The starting design is a 67-residue minibinder aimed at a polysaccharide deacetylase family protein from Brevibacillus choshinensis. Its first helix lies on a hydrophobic patch of the target, an extended middle segment pairs with target strands, and its last helix makes polar contacts nearby. All structures and binding effects here are computed, and none comes from an experiment.

Target: MNLSYKTDESVLSVEMFEKQMKYLHDNDFHVLSLDELQAFIKGQKKVPPRSVVITFDDGYKSNLIYAYPILQKYGYQATMFVITHMLPTSPQPFNANKLTMVSFAEMQQVRDVFSFQSHTDNMHKKKGAAPYLIAMPEQDVKNDLLRSKQMVHARFFAYPYGMYNSRVVRLLRETGYEMAFTTNRAYARQTLDVYRIPRFSIYRSTTMKAFTEIVTGQYK

Starting binder: EEVEEDETFGEVFRRYFREYRDVRRRAEETGDPELLEELGRFPHLSYSIVILLTEEDEAEAAARGRR

Folding the sequences together gives this model.
């Protein structure tokens, strides 16, 4: 039974994802790119009501296999924050019982739906309770961020575990990242800090009722 | 695990998605413990969503809260 982290609350069924995307489509939601989100925050673009951005973390091939056909069906864009050190050059055999990463070759084939951004190069790890981004020497963190940026031409970043501090934010700014995303469950507004953009993680237990309340501004 | 001649990655991904749906359908129809175990091993999705609230969105949400 046990693929160690695949049974946790943060992982939901493909069927539930399909229902959620259909809800967005049927209720006139607008799915934006991160470039459009950035333009909105900078005051360079208005967005219509019911605007959302869909994001995936880590770079797991299962997200491409199961989400790509659904997103493509509705003409939706999404962003995947990838751990660049873990990405092979060429496709690896997919096995539902194992974690397989998307490859650089596969990334080129799915750009009608997915853009790819940084989730570190090799610092999605913990030292005890502390994430590497917080625990490792400053120069090592800076080098990791620069390497990840080079590997996928990244401008945007998602914090491993949603964890950061003022040093990490400063290093993101110094290395040229322009926005960063947390796991703080809150709504994004035009005046937010671009290095602390909140997101709602969608859980295994998230009902359609809860999902609709979240996306219509009713979460408390 | 082999890509068929002239098949794009998108087509491969859709084929895998259909295979998942077939296993799910059979598991639900039969209750077969081996299929239920196999279904539990399929990777699940993990995603997060950014919800932008415009002034119009906030007004609509406030109206719902006052009912």
């Amino acid at each position: 039974m046990n693929l160690s982290y695949k049974t946790d609350e943060s992982v939901l069924s493909v069927e539930m994802f399909e229902k959620q995307m259909k809800y967005l489509h049927d209720n006139d939601f607008h799915v934006l790119s991160l470039d459009e989100l950035q333009a909105f925050i900078k005051g360079q673009k208005k967005v219509p009501p019911r605007s959302v951005v869909i994001t995936f973390d880590d770079g797991y091939k299962s997200n491409l296999i199961y989400a790509y056909p659904i997103l493509q069906k509705y003409g939706y864009q999404a962003t995947m924050f990838v751990i660049t050190h873990m990405l092979p050059t060429s496709p690896q055999p997919f096995n539902a019982n194992k974690l397989t990463m998307v490859s650089f070759a596969e990334m080129q084939q799915v750009r009608d739906v997915f853009s790819f951004q940084s989730h570190t190069d090799n610092m999605h790890k913990k030292k005890g309770a502390a994430p590497y981004l917080i625990a490792m020497p400053e120069q090592d963190v800076k080098n990791d961020l620069l390497r990840s940026k080079q590997m996928v031409h990244a401008r945007f970043f998602a914090y491993p575990y949603g964890m950061y501090n003022s040093r990490v934010v400063r290093l993101l700014r110094e290395t040229g990242y322009e926005m960063a995303f947390t796991t703080n469950r809150a709504y994004a507004r035009q005046t937010l800090d671009v290095y602390r953009i909140p997101r709602f993680s969608i859980y295994r237990s998230t009902t359609m009722k809860a999902f609709t309340e979240i996306v219509t501004g009713q979460y408390k | 695990e082999e890509v068929e001649e002239d098949e794009t990655f998108g087509e491969v991904f859709r084929r895998y998605f259909r295979e998942y749906r077939d296993v799910r359908r059979r598991a639900e129809e039969t209750g077969d413990p081996e299929l239920l175990e196999e279904l539990g091993r399929f990777p699940h999705l993990s995603y997060s969503i950014v919800i932008l609230l415009t002034e119009e969105d906030e007004a609509e949400a406030a109206a719902r809260g006052r009912r």

Every mutation is in the binder, and each mutant is compared with the parent, the best design up to that point.

## Positions 41 and 49

What happens with leucine in place of Arg41 and phenylalanine in place of Ile49? The pair is predicted to be tolerated, and the parent stays. Phe49 keeps its backbone bond to target Phe200 and reaches further hydrophobic residues, including Leu24 and Phe211, while Leu41 only grazes the target. The pocket apparently has room for a ring.

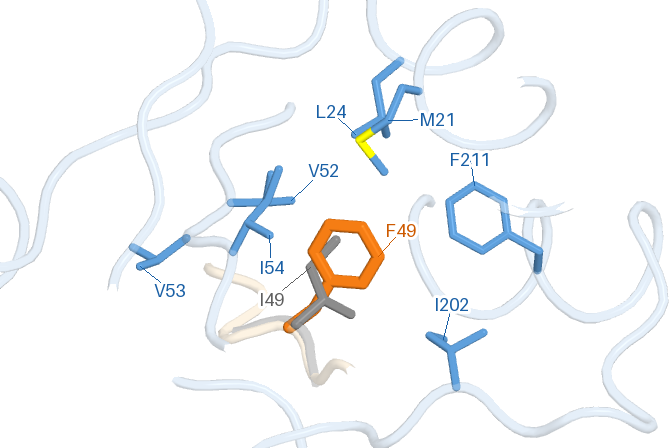
Phenylalanine in place of Ile49 near target Leu24, Val52 and Phe211, with the old side chain gray, the new one orange and the target blue. In every panel, a dashed line is a polar contact in that particular model; the text counts only contacts that most of the models share.

## Positions 20, 49, 52 and 56

How does the binder fare with tryptophan in place of Tyr20, threonine in place of Ile49, phenylalanine in place of Leu52 and tyrosine in place of Glu56? The predicted loss is large. No reliable pose emerges, so any explanation is tentative: threonine may be too polar beside target Val52 and Ile202, or phenylalanine too bulky against target Leu37 and Phe40.

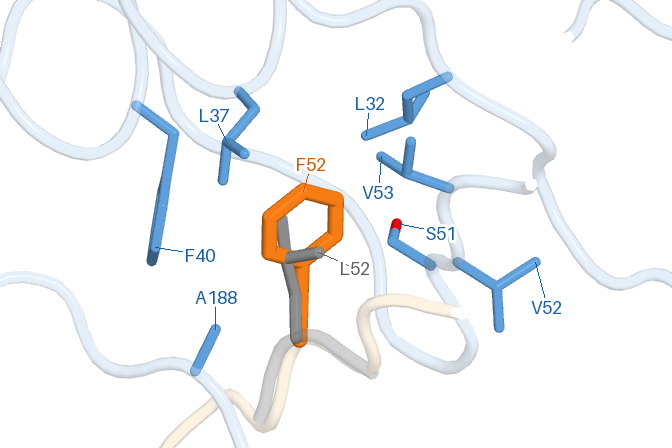
Phenylalanine in place of Leu52, with target Leu37, Phe40 and Ser51.

## Positions 13, 17, 20 and 42

What about tryptophan in place of both Phe13 and Phe17, threonine in place of Tyr20 and tyrosine in place of Phe42? The calculation is indifferent. Trp13 takes up target Tyr66, which positions 17, 20 and 42 all release, and Trp17 lies against target Val14 and Glu15. This surface seems to accept more than one packing arrangement.

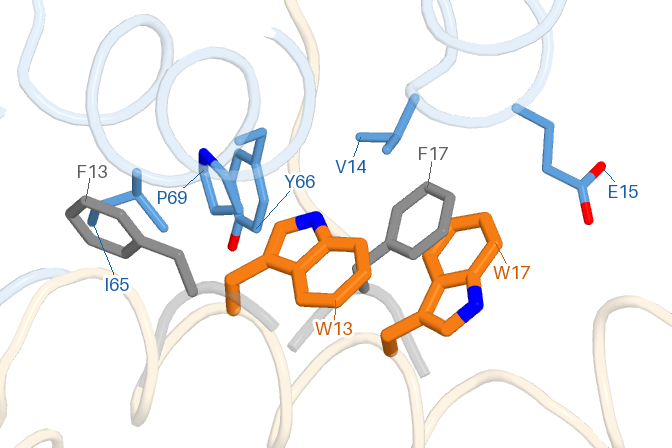
Tryptophan in place of Phe13 and Phe17, the old binder overlaid on the new pose, with target Val14, Ile65, Tyr66 and Pro69.

## Positions 41, 42, 45 and 57

Does anything change with serine in place of Arg41, methionine in place of Phe42, isoleucine in place of Leu45 and glutamate in place of Asp57? Very little, by prediction. Ile45 preserves the backbone bond to target Leu12 and the packing on target Val14 and Phe17, and Glu57 repeats the aspartate's contacts. Ser41 and Met42 only brush the surface.

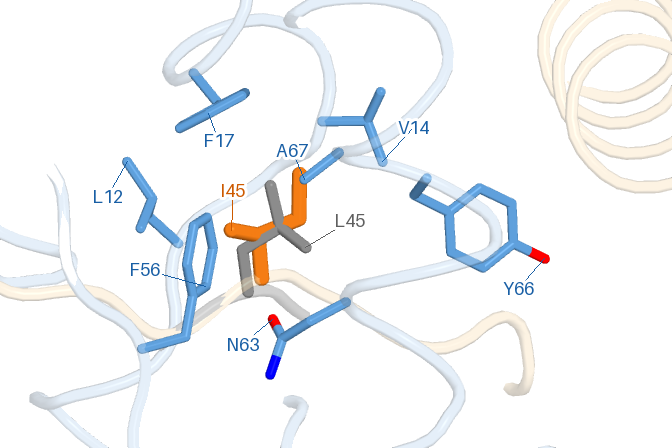
Isoleucine in place of Leu45, with target Leu12, Val14 and Phe17.

## Positions 1, 9, 50 and 58

What follows from glycine in place of both Glu1 and Glu58, leucine in place of Phe9 and alanine in place of Val50? A predicted loss. Ala50 keeps its backbone bond but no longer packs against target Val53, Phe181, Ile197 and Arg199. Gly58 gives up the salt bridge to target Arg189, and Leu9 leaves target Pro91. Any of these could contribute.

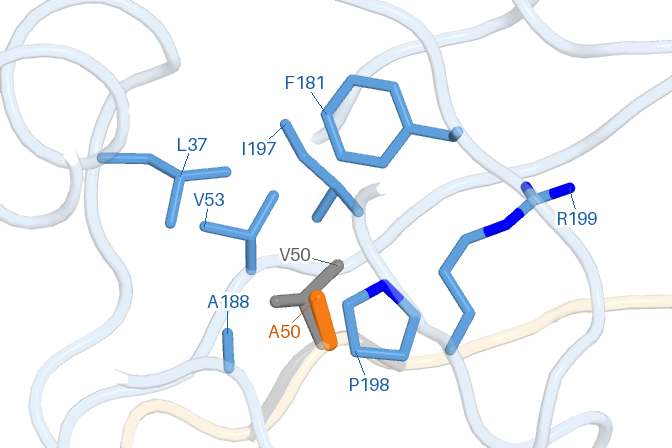
Alanine in place of Val50, with target Val53, Phe181 and Ile197.

## Positions 50, 60, 64 and 67

And alanine in place of Val50, with isoleucine in place of Glu60, tyrosine in place of Arg64 and phenylalanine in place of Arg67? This mutant is disfavored by the calculation. Position 50 again loses its packing, the salt bridge from position 60 to target Arg50 disappears, and the new tail residues find no stable partners. The recurring alanine is a suspect, though never tested alone.

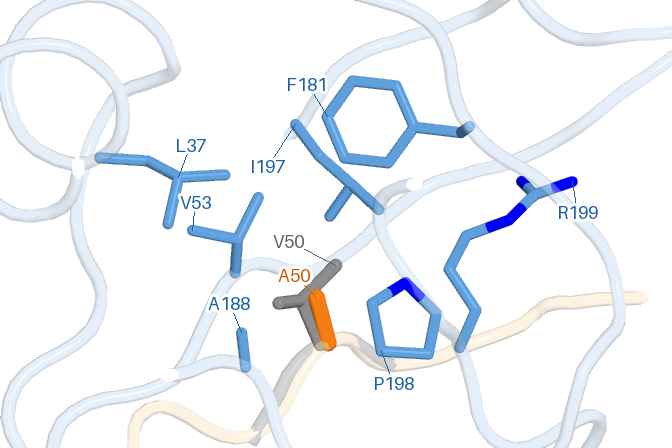
Alanine in place of Val50, with target Val53, Ile197 and Arg199.

## Positions 50 and 52

How do isoleucine in place of Val50 and valine in place of Leu52 compare? They are predicted to be tolerated, without displacing the parent. Ile50 retains all of valine's contacts. The shorter Val52 lets go of target Leu37 and Val47 but holds target Phe40 and Ser51. Branched hydrophobic side chains appear to suit both sites.

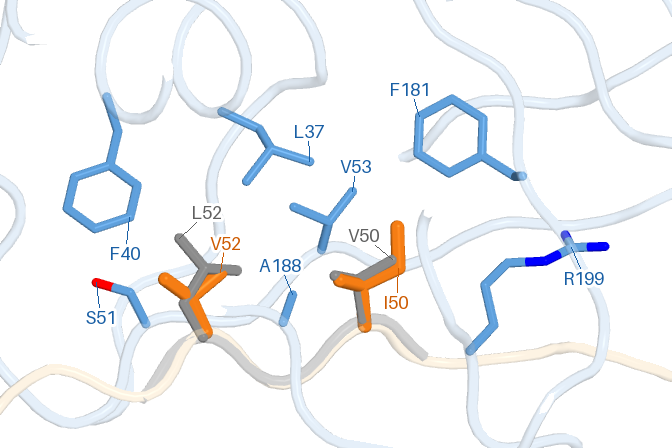
Isoleucine in place of Val50 and valine in place of Leu52, with target Phe40, Val53 and Phe181.

## Positions 52, 53, 57 and 58

What comes of asparagine in place of Leu52, alanine in place of Leu53, tyrosine in place of Asp57 and glutamine in place of Glu58? The set is predicted to be damaging, and its pose is too uncertain to read. In the parent, the leucines cover target Phe40 and Tyr187 and Glu58 pairs with target Arg189, so both hydrophobic cover and charge pairing may suffer.

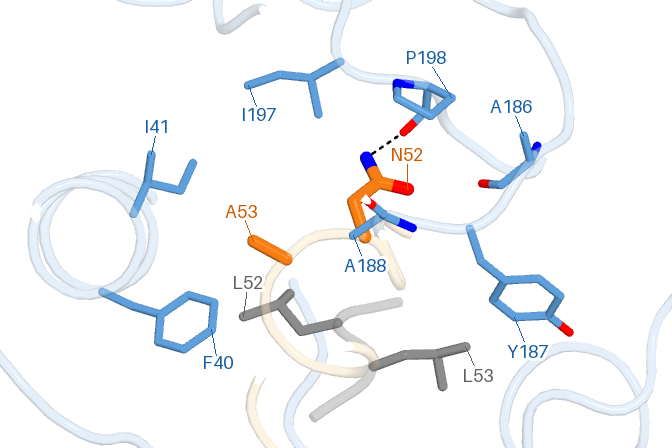
Asparagine in place of Leu52 and alanine in place of Leu53, with target Phe40, Tyr187 and Ala188.

## Positions 3, 43, 45 and 51

What of glutamine in place of Val3, threonine in place of Pro43, histidine in place of Leu45 and proline in place of Ile51? The predicted gain is large, and this mutant becomes the parent.

Thr43 packs on target Tyr5, Val11 and Leu12, where proline made only glancing contact with the target. His45 leaves leucine's hydrophobic site to lie against target Val11 and Tyr60 and hydrogen-bond with target Ser62 and Asn63. Pro51 retains the backbone bond to target Ala188, while Gln3 has no steady partner. Removing Pro43 may let the strand settle differently, but no mutation is isolated.

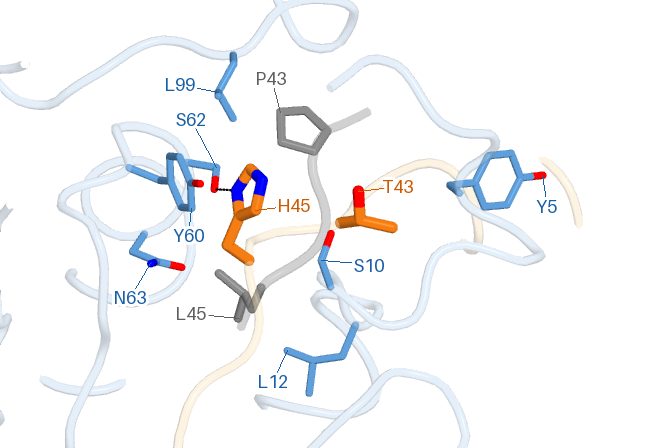
Histidine in place of Leu45 and threonine in place of Pro43, with target Leu12, Tyr60 and Ser62.

## Positions 37, 47, 50 and 53

How does the new parent take leucine in place of Glu37, phenylalanine in place of Tyr47, glycine in place of Val50 and isoleucine in place of Leu53? The calculation disfavors them. Phe47 stays in its pocket but lacks the hydroxyl that bonded to target Gln20. Leu37 forfeits a salt bridge to target Lys6, and Gly50 has no side chain to pack. Ile53 behaves like leucine.

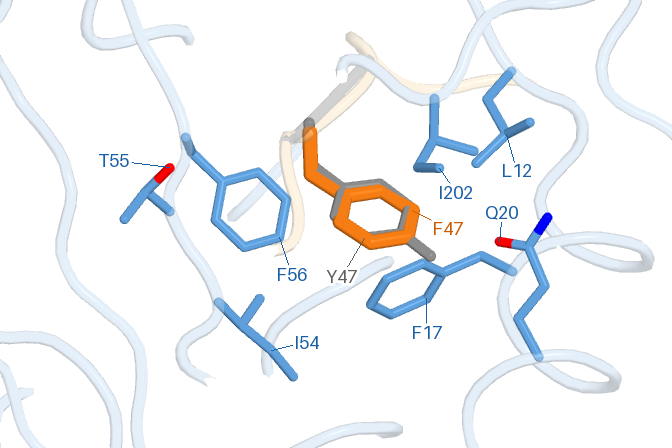
Phenylalanine in place of Tyr47, with target Phe17, Gln20 and Phe56.

## Positions 45 and 52

Do tyrosine in place of His45 and isoleucine in place of Leu52 matter? The prediction is essentially unchanged, so the parent stays. Tyr45 loses the side-chain bond to target Ser62 but still lies on target Tyr60 and reaches target Leu99, suggesting that either ring serves. Ile52 keeps target Leu37 and Phe40 covered.

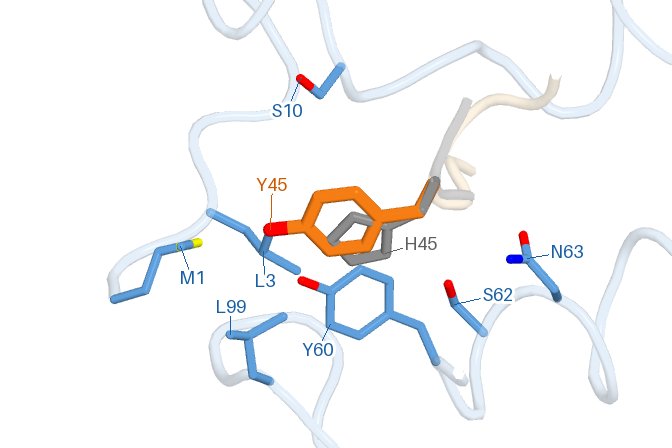
Tyrosine in place of His45, with target Tyr60, Ser62 and Leu99.

## Positions 17 and 20

What is the effect of tryptophan in place of Phe17 and aspartate in place of Tyr20? A large predicted loss. Trp17 leaves target Tyr66, Pro69 and Ile70 for Val14, and Asp20 loses tyrosine's packing and its bond to target Glu18. Trp17 with Thr20 was tolerated in a different background, so repulsion between aspartate and target Glu15 and Glu18 is a plausible contributor.

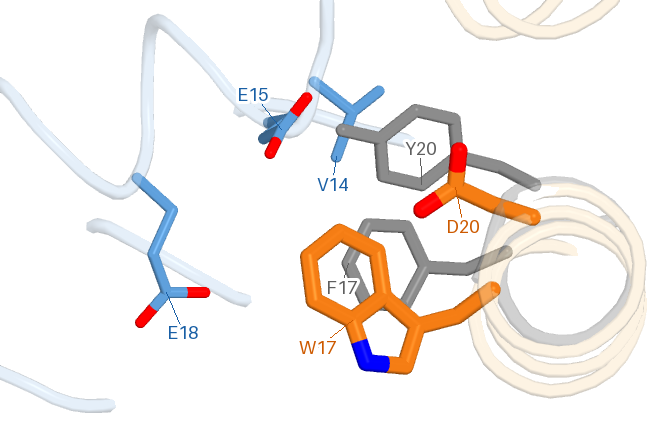
Tryptophan in place of Phe17 and aspartate in place of Tyr20, the old binder overlaid on the new pose, with target Val14, Glu15 and Glu18.

## Positions 42 and 52

Where do isoleucine in place of Phe42 and arginine in place of Leu52 lead? To a predicted loss. Ile42 reproduces phenylalanine's contacts. Arg52 bonds to the backbone of target Ala188 and Arg189, but binder Pro51 and Leu53 lose their own backbone bonds to Ala188. The long, charged side chain may be disrupting strand pairing.

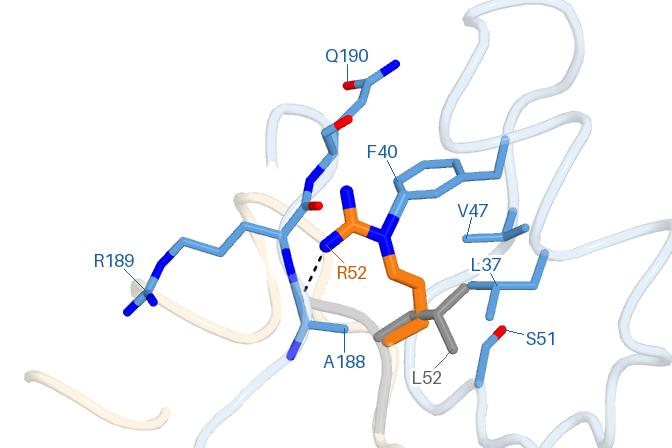
Arginine in place of Leu52, with target Phe40, Ala188 and Arg189.

## Positions 20, 42, 45 and 58

What results from leucine in place of Tyr20, tyrosine in place of Phe42, serine in place of His45 and methionine in place of Glu58? Together they are predicted to be damaging. Ser45 bonds to target Asn63 but no longer covers target Val11 and Tyr60. Leu20 cannot hydrogen-bond to target Glu18, and Met58 touches target Arg189 without pairing charges. The cost may be shared.

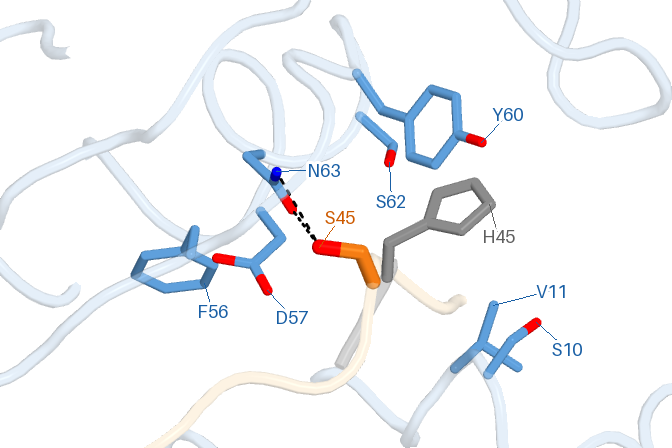
Serine in place of His45, with target Val11, Tyr60 and Asn63.

## Positions 16, 47, 50 and 58

How about phenylalanine in place of Tyr16, asparagine in place of Tyr47, isoleucine in place of Val50 and arginine in place of Glu58? The mutant is disfavored by the calculation. Asn47 fills less of the pocket, leaving target Leu12, Gln20 and Met21. Phe16 loses the bond to target Phe94's backbone, and Arg58 brings a like charge toward target Arg189. Ile50, tolerated earlier, seems a less likely cause.

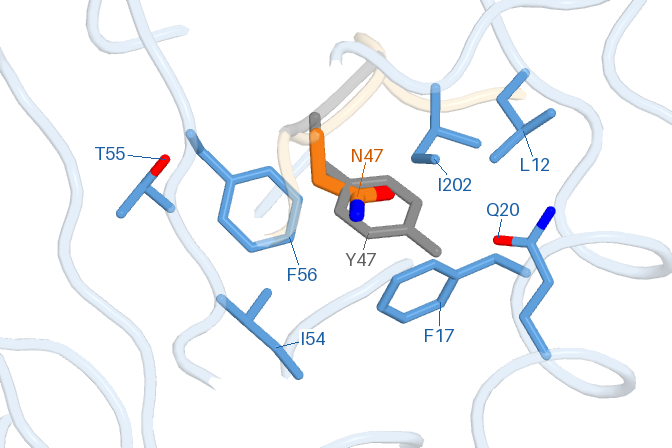
Asparagine in place of Tyr47, with target Leu12, Phe17 and Gln20.

## Positions 42, 45, 47 and 51

What do glutamine in place of Phe42, asparagine in place of His45, phenylalanine in place of Tyr47 and alanine in place of Pro51 do? The calculation strongly disfavors them. Gln42 stops packing on target Val14 and Tyr66, Asn45 loses target Val11 and Ser62, Phe47 cannot bond to target Gln20, and Ala51 falls short of target Ile214 and Val215. Backbone pairing largely survives, which points to accumulated side-chain losses.

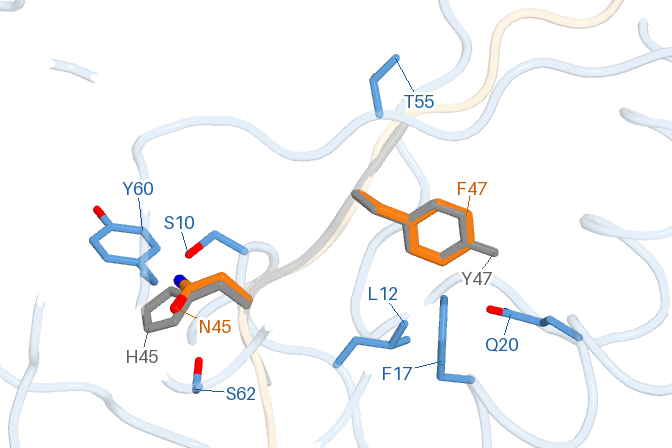
Phenylalanine in place of Tyr47 and asparagine in place of His45, with target Gln20, Tyr60 and Ser62.

## Positions 13 and 17

What happens with glutamine in place of Phe13 and methionine in place of Phe17? The pair is predicted to be advantageous and is carried forward. Where Phe13 touched only target Pro69, Gln13 also lies along target Ile65 and Tyr68. Met17 keeps target Tyr66 and Pro69 but releases Ile70. Flexible side chains may fit this surface more easily than rings, though their shares cannot be separated.

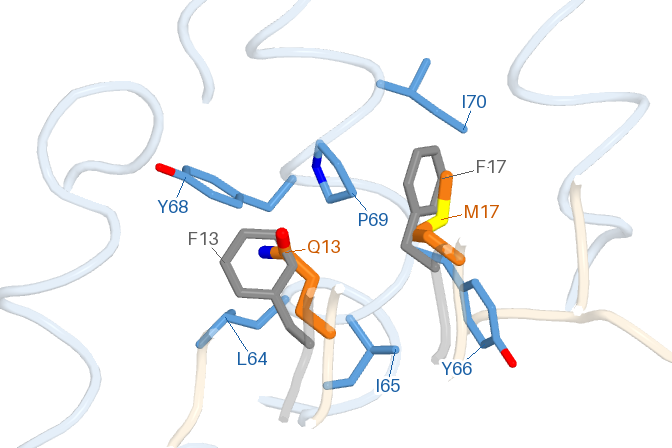
Methionine in place of Phe17 and glutamine in place of Phe13, with target Ile65, Tyr66, Tyr68 and Pro69.

## Positions 12, 40, 49 and 64

How does this parent respond to phenylalanine in place of both Val12 and Gly40, leucine in place of Ile49 and isoleucine in place of Arg64? With a large predicted loss. Phe12 gains packing on target Ile65 and Phe94, and Phe40 on target Tyr5. However, Gln13 loses target Ile65, Tyr16 loses its bond to target Phe94, and Leu49 leaves target Val215. Crowding is possible, but these modest changes do not explain the size of the drop.

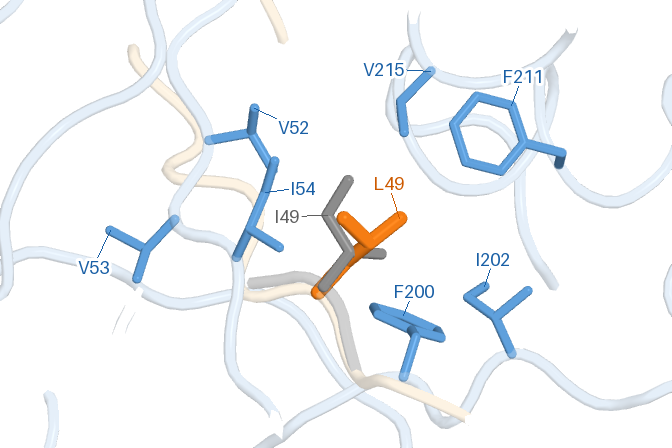
Leucine in place of Ile49, with target Val52, Ile202 and Val215.

## The resulting design

The best design carries Gln3, Gln13, Met17, Thr43, His45 and Pro51. It has a confidently modelled interface and a large predicted gain over the start.

Final binder: EEQEEDETFGEVQRRYMREYRDVRRRAEETGDPELLEELGRFTHHSYSIVPLLTEEDEAEAAARGRR

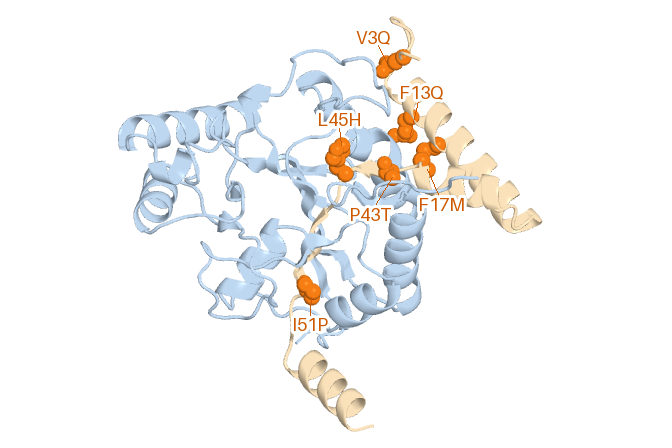
The whole final complex, with the target pale blue, the binder pale orange and side chains that differ from the start as orange spheres.

The predictions favor a binder whose residues 42 to 53 pair backbone to backbone with the target while filling the pockets alongside. They favor Thr43 together with a ring at 45 against target Tyr60, and tyrosine at 47, which combines hydrophobic packing with a bond to target Gln20. Hydrophobic side chains suit the rest: isoleucine or phenylalanine at 49, valine or isoleucine at 50, proline at 51 and a branched aliphatic residue at 52.

On the first helix, the calculations favor Gln13 with Met17 over the patch around target Pro69, flanked by hydrogen-bonding tyrosines at 16 and 20. On the last, they favor keeping Glu58 and Glu60 opposite target Arg189 and Arg50.

Disfavored mutants carry, among other changes, very small residues at 50, polar or charged residues at 52, aspartate at 20, or added bulk at 12 and 40. These are best avoided, with the caution that each was tested only alongside other mutations.